Interviewer: The target is an ATPase from Cyanophyceae, possibly just one domain of it: MLTLEEGLAIVEQILPQGCLNKAQKIIFRSSWGGQSYHEIARAFDYDYGYIKDTGSKLWQLLTEILGEKVTKLNFKGVLQRYVKLKTGNEGFLAS

The starting antibody Fv, numbered sequentially along each chain, is: VH: QVQLQQSGTELVMPGASVKMSCKASGYTITDYGTHWVKQRPGQGLEWIGSIFLSNRITSHNEKFKGKATLTVDESSSTAYMQLSSLTSEDSAVYFCSRYHIFSGGFDYWGQGTSVTVSS VL: DIVLTQSPAILSVSPGERVSFSCRASQNVRRFLHWYQQRTNESPRLIIKYVSTLESGIPSRFSGSGSGTDFTLSINSVESEDIADYYCQQDYKIPFTFGGGTKLELK

Modelled complex:
């Protein structure tokens, strides 16, 4: 299974800027753990609307750089397929 | 220090097989695949395929299935490529290179193995 | 397969000039486009990853730009050590493919 840190590293290697900003990292990490936008906003003392908007833009950014639709619910699976394409075998990550 | 040390020049007859090696050292092999690239004079670079030293998982360019066989000896951190049924089209320099499974890019290359198939 | 077309085949420049290398992909490769330098009788050397990220040890006179299907490698002031062949390479889809190369030479 792809880890959170491995997934974040893949994304940041591909980004034009070379990294996600603070809010984007919080959303990425917290969403990896299954937290809702409401839970994220409360846990980190952010405005809910800001978190929801930033998250939506994050998934849109990932859609553009990875070339397939990315959502809060599917982004882990998309990154695993990306690694499968790079390694030629999805089973590599299962070990 | 990262190194990929390849075996020496091969002069071979048409129809024969050749097996070349690529010994990896100086890095964590589990984070990288070992990839093979063909370079014919004036024809640029072609990706052949990859193998992971730690688990032998492979990927191939369809053009090279049946031509190139990738294997590994984990204990010596050495990848091998065997080319079969050689023709003049197989005369080339063959490079091995490492490729990070998450970050990508062929960042270190072996020195190349020259194969000449006599006519 | 994704075809990468590099142009021109040969660039002839004087030291200190700015030079640009073109790479066009037959399909959208997003940012999965990398650049390599290969000097005569040497192995390829990765110089730029993901369009624009310079590899460690690569001089800042090198830069890259583009996205999708059109990509450019630039050297803002060519030095004699830059004489080499330059290749673009995509790893968006298997099989990974390289461009045909552009030879940089001095006038």
């Amino acid at each position: 299974m792809l880890t959170l840190e491995e997934g974040l590293a893949i994304v940041e290697q591909i980004l034009p800027q070379g990294c996600l900003n603070k809010a984007q990292k919080i959303i990425f990490r917290s969403s990896w753990g299954g937290q809702s936008y409401h839970e994220i906003a409360r846990a980190f003392d952010y405005d809910y609307g800001y978190i929801k908007d930033t998250g939506s833009k994050l998934w849109q950014l990932l859609t553009e750089i990875l070339g397939e639709k990315v959502t809060k619910l599917n982004f882990k699976g998309v990154l695993q397929r990306y690694v499968k394409l790079k390694t030629g075998n999805e089973g590599f990550l299962a070990s | 220090q990262v190194q990929l040390q390849q075996s020496g020049t091969e002069l071979v007859m048409p129809g024969a097989s050749v097996k070349m090696s690529c010994k990896a050292s100086g890095y964590t092999i589990t984070d990288y695949g070992t990839h093979w690239v063909k370079q014919r004079p004036g024809q640029g670079l072609e990706w052949i395929g990859s193998i992971f030293l730690s688990n032998r998982i492979t990927s191939h360019n369809e053009k090279f299935k049946g031509k190139a066989t990738l294997t590994v000896d984990e204990s010596s951190s050495t990848a091998y490529m065997q080319l079969s049924s050689l023709t003049s089209e197989d005369s080339a320099v063959y490079f091995c290179s490492r490729y990070h499974i998450f970050s990508g890019g062929f960042d270190y290359w072996g020195q190349g193995t020259s194969v000449t198939v006599s006519s | 397969d994704i075809v990468l077309t590099q142009s021109p085949a040969i660039l002839s420049v004087s030291p200190g000039e700015r030079v640009s290398f073109s790479c066009r992909a037959s399909q959208n490769v997003r940012r999965f486009l990398h650049w390599y330098q290969q000097r005569t009788n040497e192995s390829p050397r990765l110089i730029i990853k993901y369009v624009s990220t310079l590899e460690s040890g690569i001089p800042s006179r090198f830069s890259g730009s583009g996205s999708g299907t059109d990509f450019t490698l630039s050297i803002n002031s060519v030095e004699s050590e830059d004489i080499a062949d330059y290749y673009c390479q995509q790893d968006y889809k298997i099989p990974f493919t390289f461009g045909g190369g552009t030879k940089l030479e001095l006038k």

Designer: Every structure and outcome here is computed, and no experiment backs what is said about binding.

Interviewer: The first trial is light Y92W, in CDR-L3, where the tyrosine only grazes the target's L66, G67 and L85. Is that predicted to be a gain or a loss for binding?

Designer: A large loss. The variant has no reliable placement on the target, and such faint original contacts don't explain why. The starting design remains the template, our best design so far.

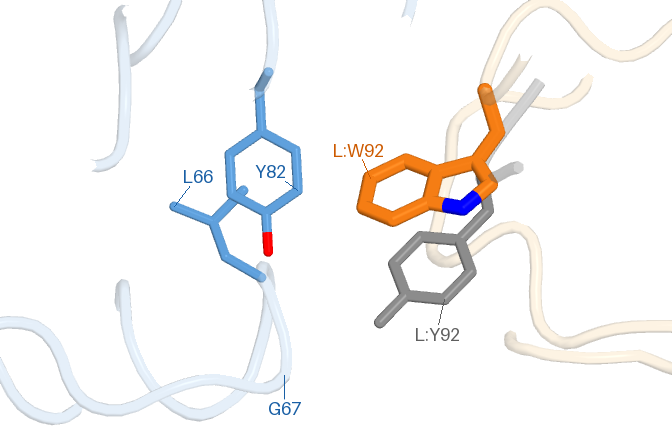
Light Y92W near the target's L66, G67 and Y82, with the old side chain gray, the new one orange and the target's residues blue. Dashes in these pictures mark polar contacts in a single prediction; the text follows the consensus of the predictions, so the two can differ.

Interviewer: Light F32, in CDR-L1, rests against the target's I14, L66, Y82 and K86. After F32Y, does predicted binding go down?

Designer: Yes, steeply, and no convincing complex forms. The ring's surroundings are largely nonpolar, so the added hydroxyl may be crowded or buried without a partner.

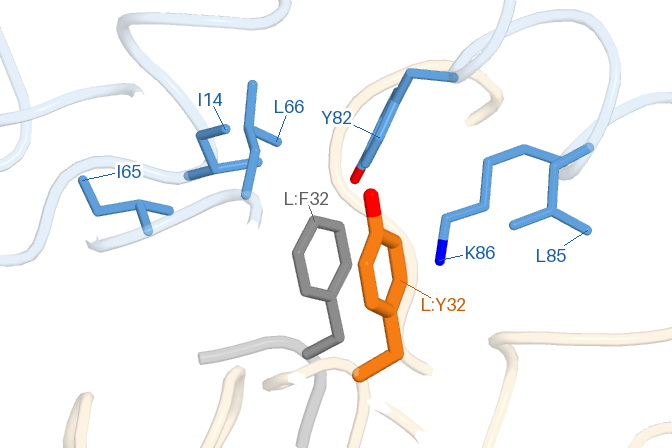
Light F32Y with the target's I14, I65, L66, Y82, L85 and K86.

Interviewer: Next is light Y92R+F96K. Besides Y92's faint contacts, F96 brushes the target's L85 and K86. Does the pair raise, lower or preserve predicted binding?

Designer: It lowers it greatly, leaving the binder's position uncertain. Two new positive charges near the target's K86 and leucines could be unfavorable, but I can't separate the mutations.

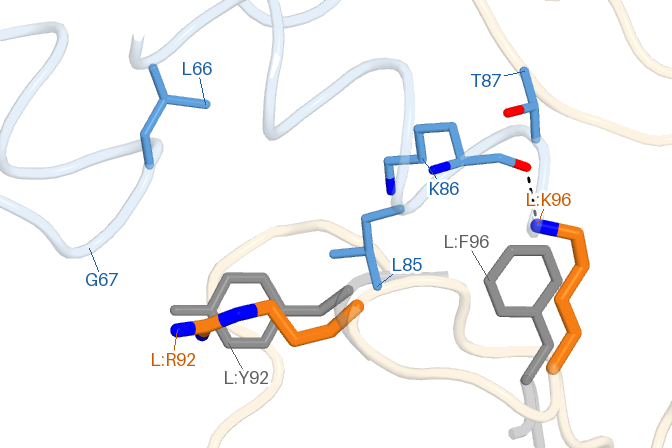
Light Y92R+F96K with the target's L66, G67, L85, K86 and T87.

Interviewer: In CDR-H3, heavy I101 lies against the target's T87, and heavy F102 against L2, E6, I10 and V83. Is heavy I101S+F102D expected to bind worse than the template?

Designer: Yes, far worse, with no dependable binding mode. The pair probably strips away nonpolar packing while putting an acid near the target's E6. Either mutation could be responsible.

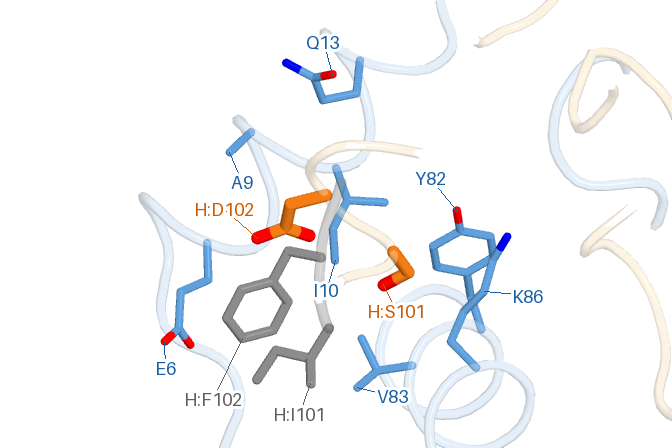
Heavy I101S+F102D laid onto the template's pose, with the target's E6, A9, I10, Q13, Y82, V83 and K86.

Interviewer: Light K49, a framework residue, hydrogen-bonds to the target's Q13. Would K49L be a predicted gain or loss?

Designer: A large loss, and the complex becomes doubtful. Leucine's side chain cannot make that hydrogen bond, which may matter in this pose.

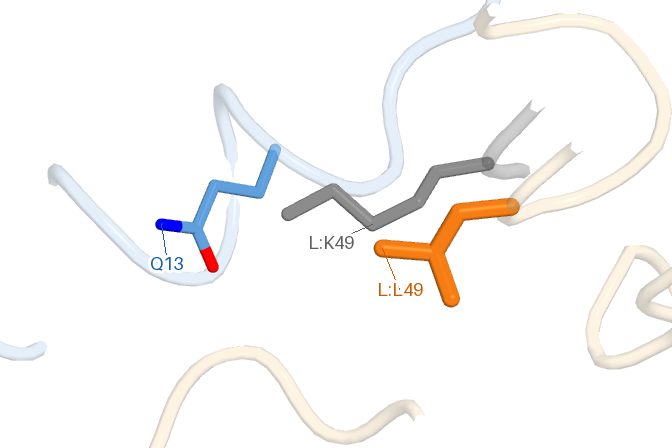
Light K49L with the target's Q13.

Interviewer: Now heavy I101R alone, replacing the isoleucine that meets the target's T87. Does modelled binding go down?

Designer: No, it goes up. The arginine keeps the T87 contact and forms a salt bridge with the target's E6. Its long side chain seems to preserve packing while reaching further. This variant becomes the template.

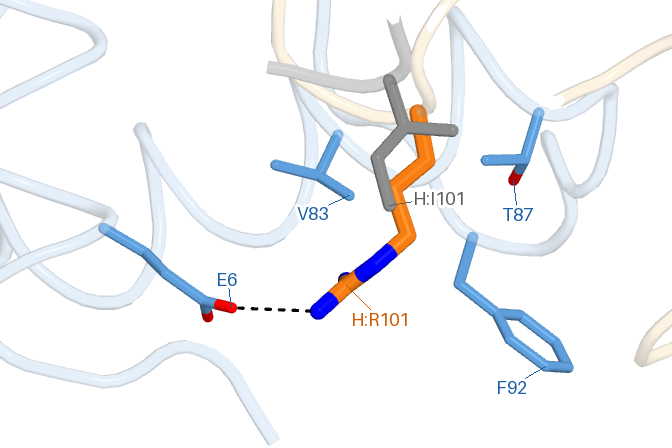
Heavy I101R with the target's E6, V83, T87 and F92.

Interviewer: Heavy S103, also in CDR-H3, hydrogen-bonds to the target's Q13. What does S103D do to predicted binding?

Designer: It lowers it sharply, and the binder finds no trustworthy pose. Aspartate can accept hydrogen bonds, but its charge may be costly to shield from water here.

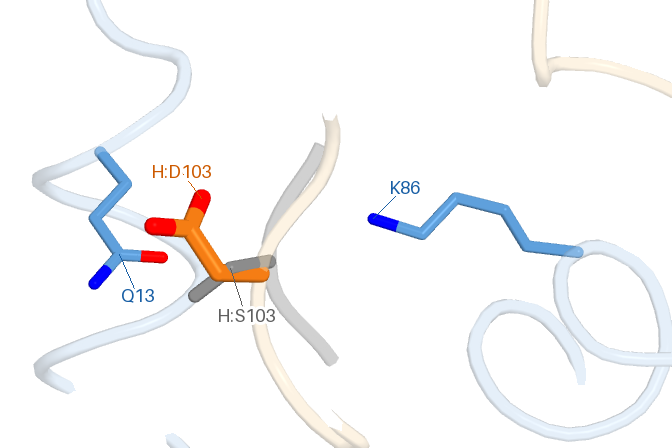
Heavy S103D with the target's Q13 and K86.

Interviewer: Its neighbor, heavy G104, makes only glancing contact with the target's Q13. Is G104R predicted to be worse than the template?

Designer: Yes, much worse, with no clear docking position. Glycine takes little room and allows unusual backbone angles, so arginine may crowd or reshape the loop.

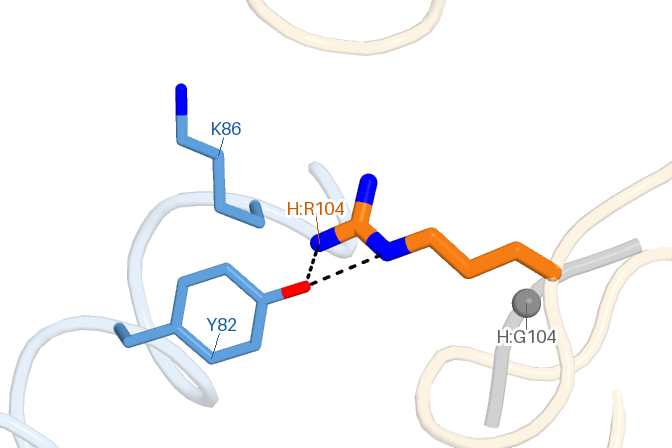
Heavy G104R with the target's Y82 and K86.

Interviewer: Take heavy Y99A plus light R31K. Y99 leans on the target's K86, while R31 hydrogen-bonds to the backbone of I14 and contacts I14 and P16. A gain or a loss in the prediction?

Designer: A large loss, without a credible complex. Lysine keeps arginine's charge but has less reach and fewer hydrogen-bond donors, and alanine lacks the ring. This trial can't tell which matters.

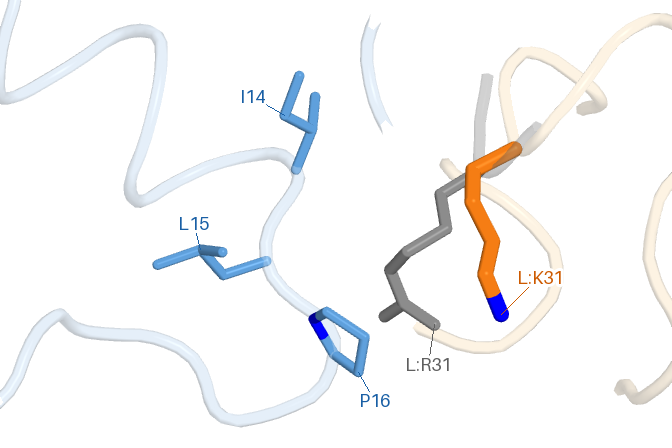
Light R31K with the target's I14, L15 and P16.

Interviewer: In this template, light I94 in CDR-L3 just skims the target's L85. After I94V, does computed binding drop?

Designer: No, it stays about level. Valine skims L85 too, although heavy I57 loses its contact with the target's G88. The missing methyl group apparently contributes little in this pose. The template keeps isoleucine.

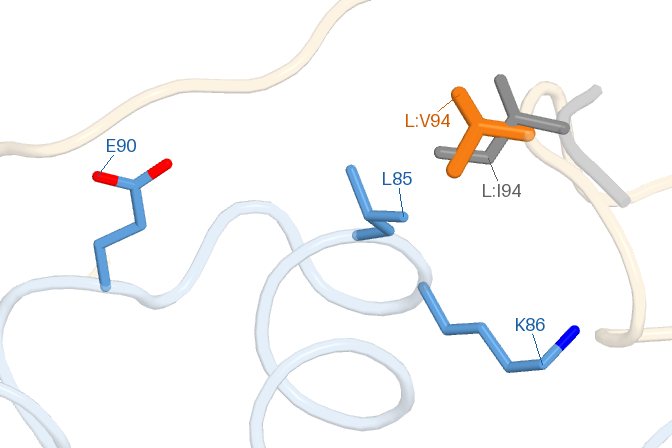
Light I94V with the target's L85, K86 and E90.

Interviewer: Heavy Y99S, on its own, replaces the ring that leans on the target's K86. Does it raise, lower or preserve expected binding?

Designer: It roughly preserves it, and the template is unchanged. Serine has no lasting target contact. Heavy R101 also loses its salt bridge to E6, light R30 its contact with I65, and light F32 its contact with K86. The contacts don't explain why this costs so little. The ring looks dispensable, which casts suspicion on light R31K in the earlier pair, though alanine isn't serine.

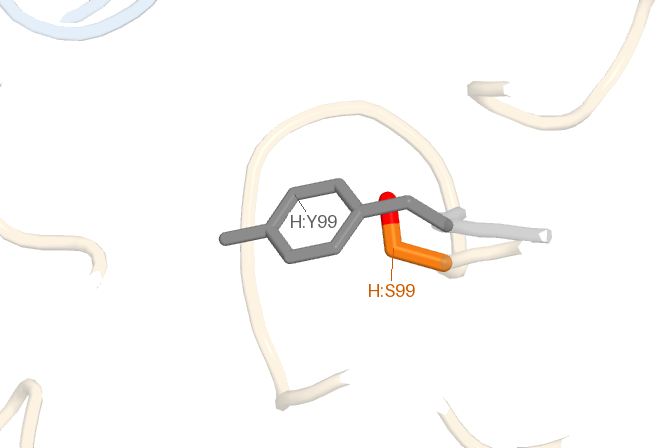
Heavy Y99S, with the old binder laid onto the new pose and no target residue close enough to draw.

Interviewer: Next comes heavy N55W plus light Y92W. N55, in CDR-H2, hardly reaches the target's N89, and Y92 still grazes L66, G67 and L85. Is this variant predicted to bind worse than the template?

Designer: No, better. It becomes the template, and the pose shifts. Heavy W55 sits against the target's E6. Light W92 nestles against L66, Y82 and L85, and its backbone hydrogen-bonds to K86. Heavy I57 trades G88 for T87 and F92, and heavy S59 hydrogen-bonds to the backbone of T87. Heavy Y99 leaves K86, and heavy R101 loses its salt bridge.

The broad rings plausibly cover more of the target's helices in the new pose. Light Y92W alone was a large predicted loss in the starting design, so its effect seems to depend on context. Heavy N55W has no trial of its own, so neither mutation gets sole credit.

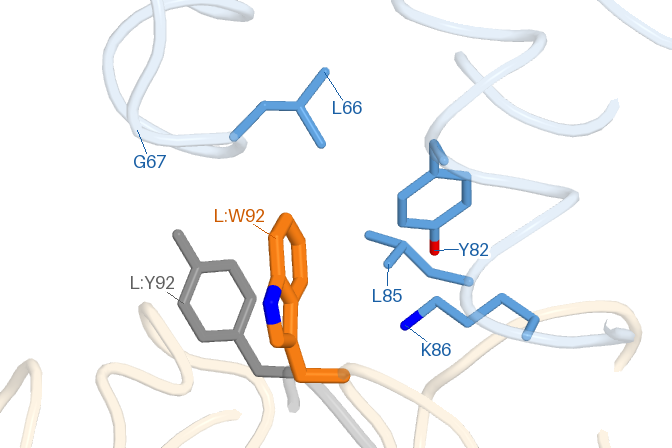
Light Y92W with the target's L66, G67, Y82, L85 and K86.

Interviewer: Now heavy S103T plus light I94L. The backbone of S103 hydrogen-bonds to the target's Q13. I94 shares a backbone-to-backbone hydrogen bond with L85 and touches K86 and T87. Would you expect a gain or a loss?

Designer: A large predicted loss, with no settled pose. Both mutations look conservative, but threonine adds a branch next to the backbone and leucine moves one away from it. Either could disturb those closely fitted hydrogen bonds.

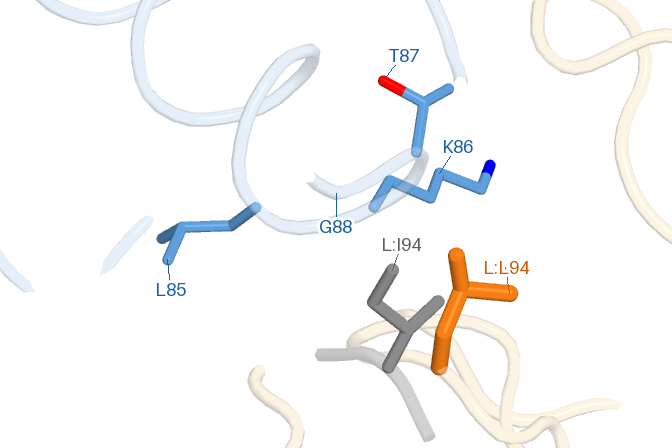
Light I94L with the target's L85, K86, T87 and G88.

Interviewer: Heavy R101 now only brushes the target's A9 and Q13. After R101L, does predicted binding go down?

Designer: No, it rises, and the template takes the leucine. It fits against A9 and Q13. With the salt bridge already gone, a compact nonpolar side chain probably suits this helix face better. Arginine's advantage seems tied to the earlier pose.

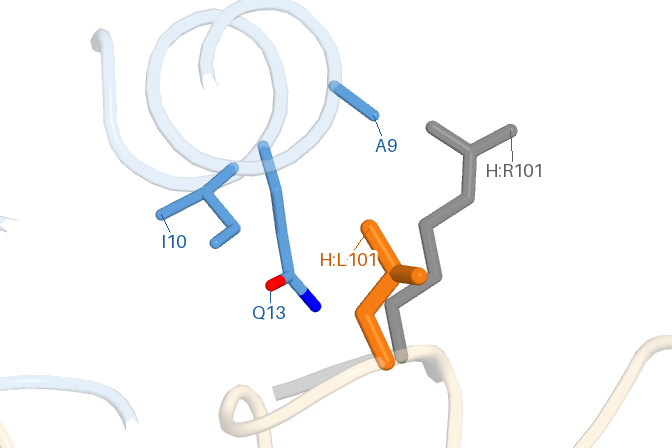
Heavy R101L with the target's A9, I10 and Q13.

Interviewer: What about heavy S103D on this template, where the serine's backbone bonds to the target's Q13? Is computed binding raised, lowered or preserved?

Designer: Greatly lowered. The aspartate holds no stable target contact. Heavy H100 loses its backbone hydrogen bond to Q13, heavy L101 its contact with A9, and heavy H60 its hydrogen bond to E90. Light F32 gains a contact with K86. Aspartate fares badly in both poses, suggesting that this position needs a small, neutral residue.

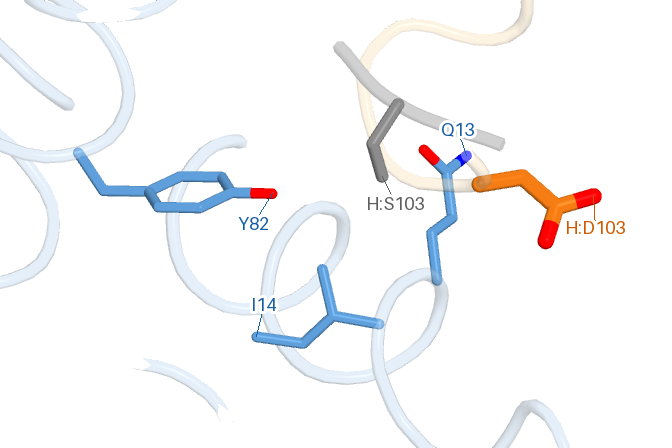
Heavy S103D with the target's Q13, I14 and Y82.

Interviewer: Heavy T58, in CDR-H2, lies at the fringe of the target's E90 and G91. Is T58I modelled as worse than the template?

Designer: No, they're comparable. Isoleucine contacts the target's L93 and makes a backbone-to-backbone hydrogen bond with G91. Contacts with this possibly mobile stretch may add little, and the template keeps threonine.

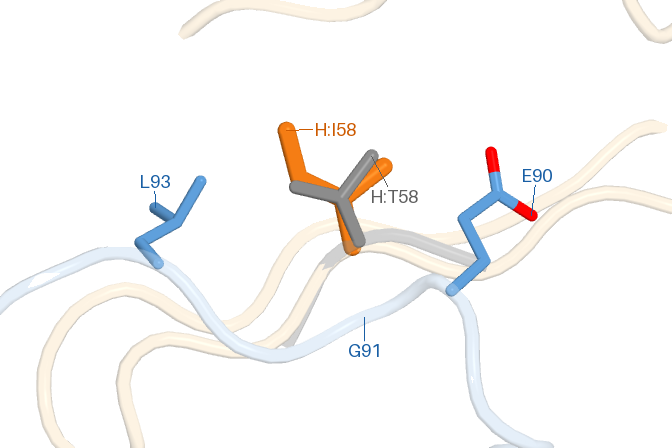
Heavy T58I with the target's E90, G91 and L93.

Interviewer: Which design is best overall?

Designer: The one carrying heavy N55W+I101L and light Y92W, with the leucine arriving by way of arginine. It is predicted to bind far better than the start, and its modelled interface is confident.

Its sequence is: VH: QVQLQQSGTELVMPGASVKMSCKASGYTITDYGTHWVKQRPGQGLEWIGSIFLSWRITSHNEKFKGKATLTVDESSSTAYMQLSSLTSEDSAVYFCSRYHLFSGGFDYWGQGTSVTVSS VL: DIVLTQSPAILSVSPGERVSFSCRASQNVRRFLHWYQQRTNESPRLIIKYVSTLESGIPSRFSGSGSGTDFTLSINSVESEDIADYYCQQDWKIPFTFGGGTKLELK

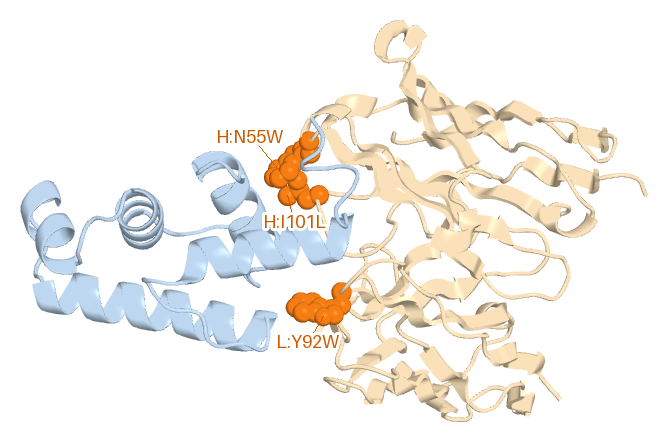
The whole final complex, with the target pale blue, the binder pale orange and the side chains that differ from the start as orange spheres.

Interviewer: So what does this target want from a binder?

Designer: The predictions favor aromatic and nonpolar side chains over its helices. Heavy F102 covers the target's I10, Y82, V83, K86 and T87, and heavy W55 covers E6, I10 and the loop residue F92. Heavy L101 meets A9 and Q13, while heavy I57 meets T87 and F92. Light W92 lies against L66, Y82 and L85, with light F32 also on Y82 and light F96 on K86.

They also favor hydrogen bonds from the binder's backbone: heavy H100 and S103 to the target's Q13, light D91 and W92 to K86, and light I94 to L85. That argues for keeping a small serine at heavy 103, glycine beside it, and isoleucine at light 94. Heavy 58 and, in the earlier pose, heavy 99 look more tolerant.

They disfavor new charges at heavy 103 or 104, a hydroxyl on light 32, and leucine at light 49. The paired trials also caution against making heavy 101 and 102 small and polar, or light 92 and 96 both positive. Preferences at heavy 101 and light 92 appear to depend on context, so a mutation is worth reconsidering whenever the pose moves.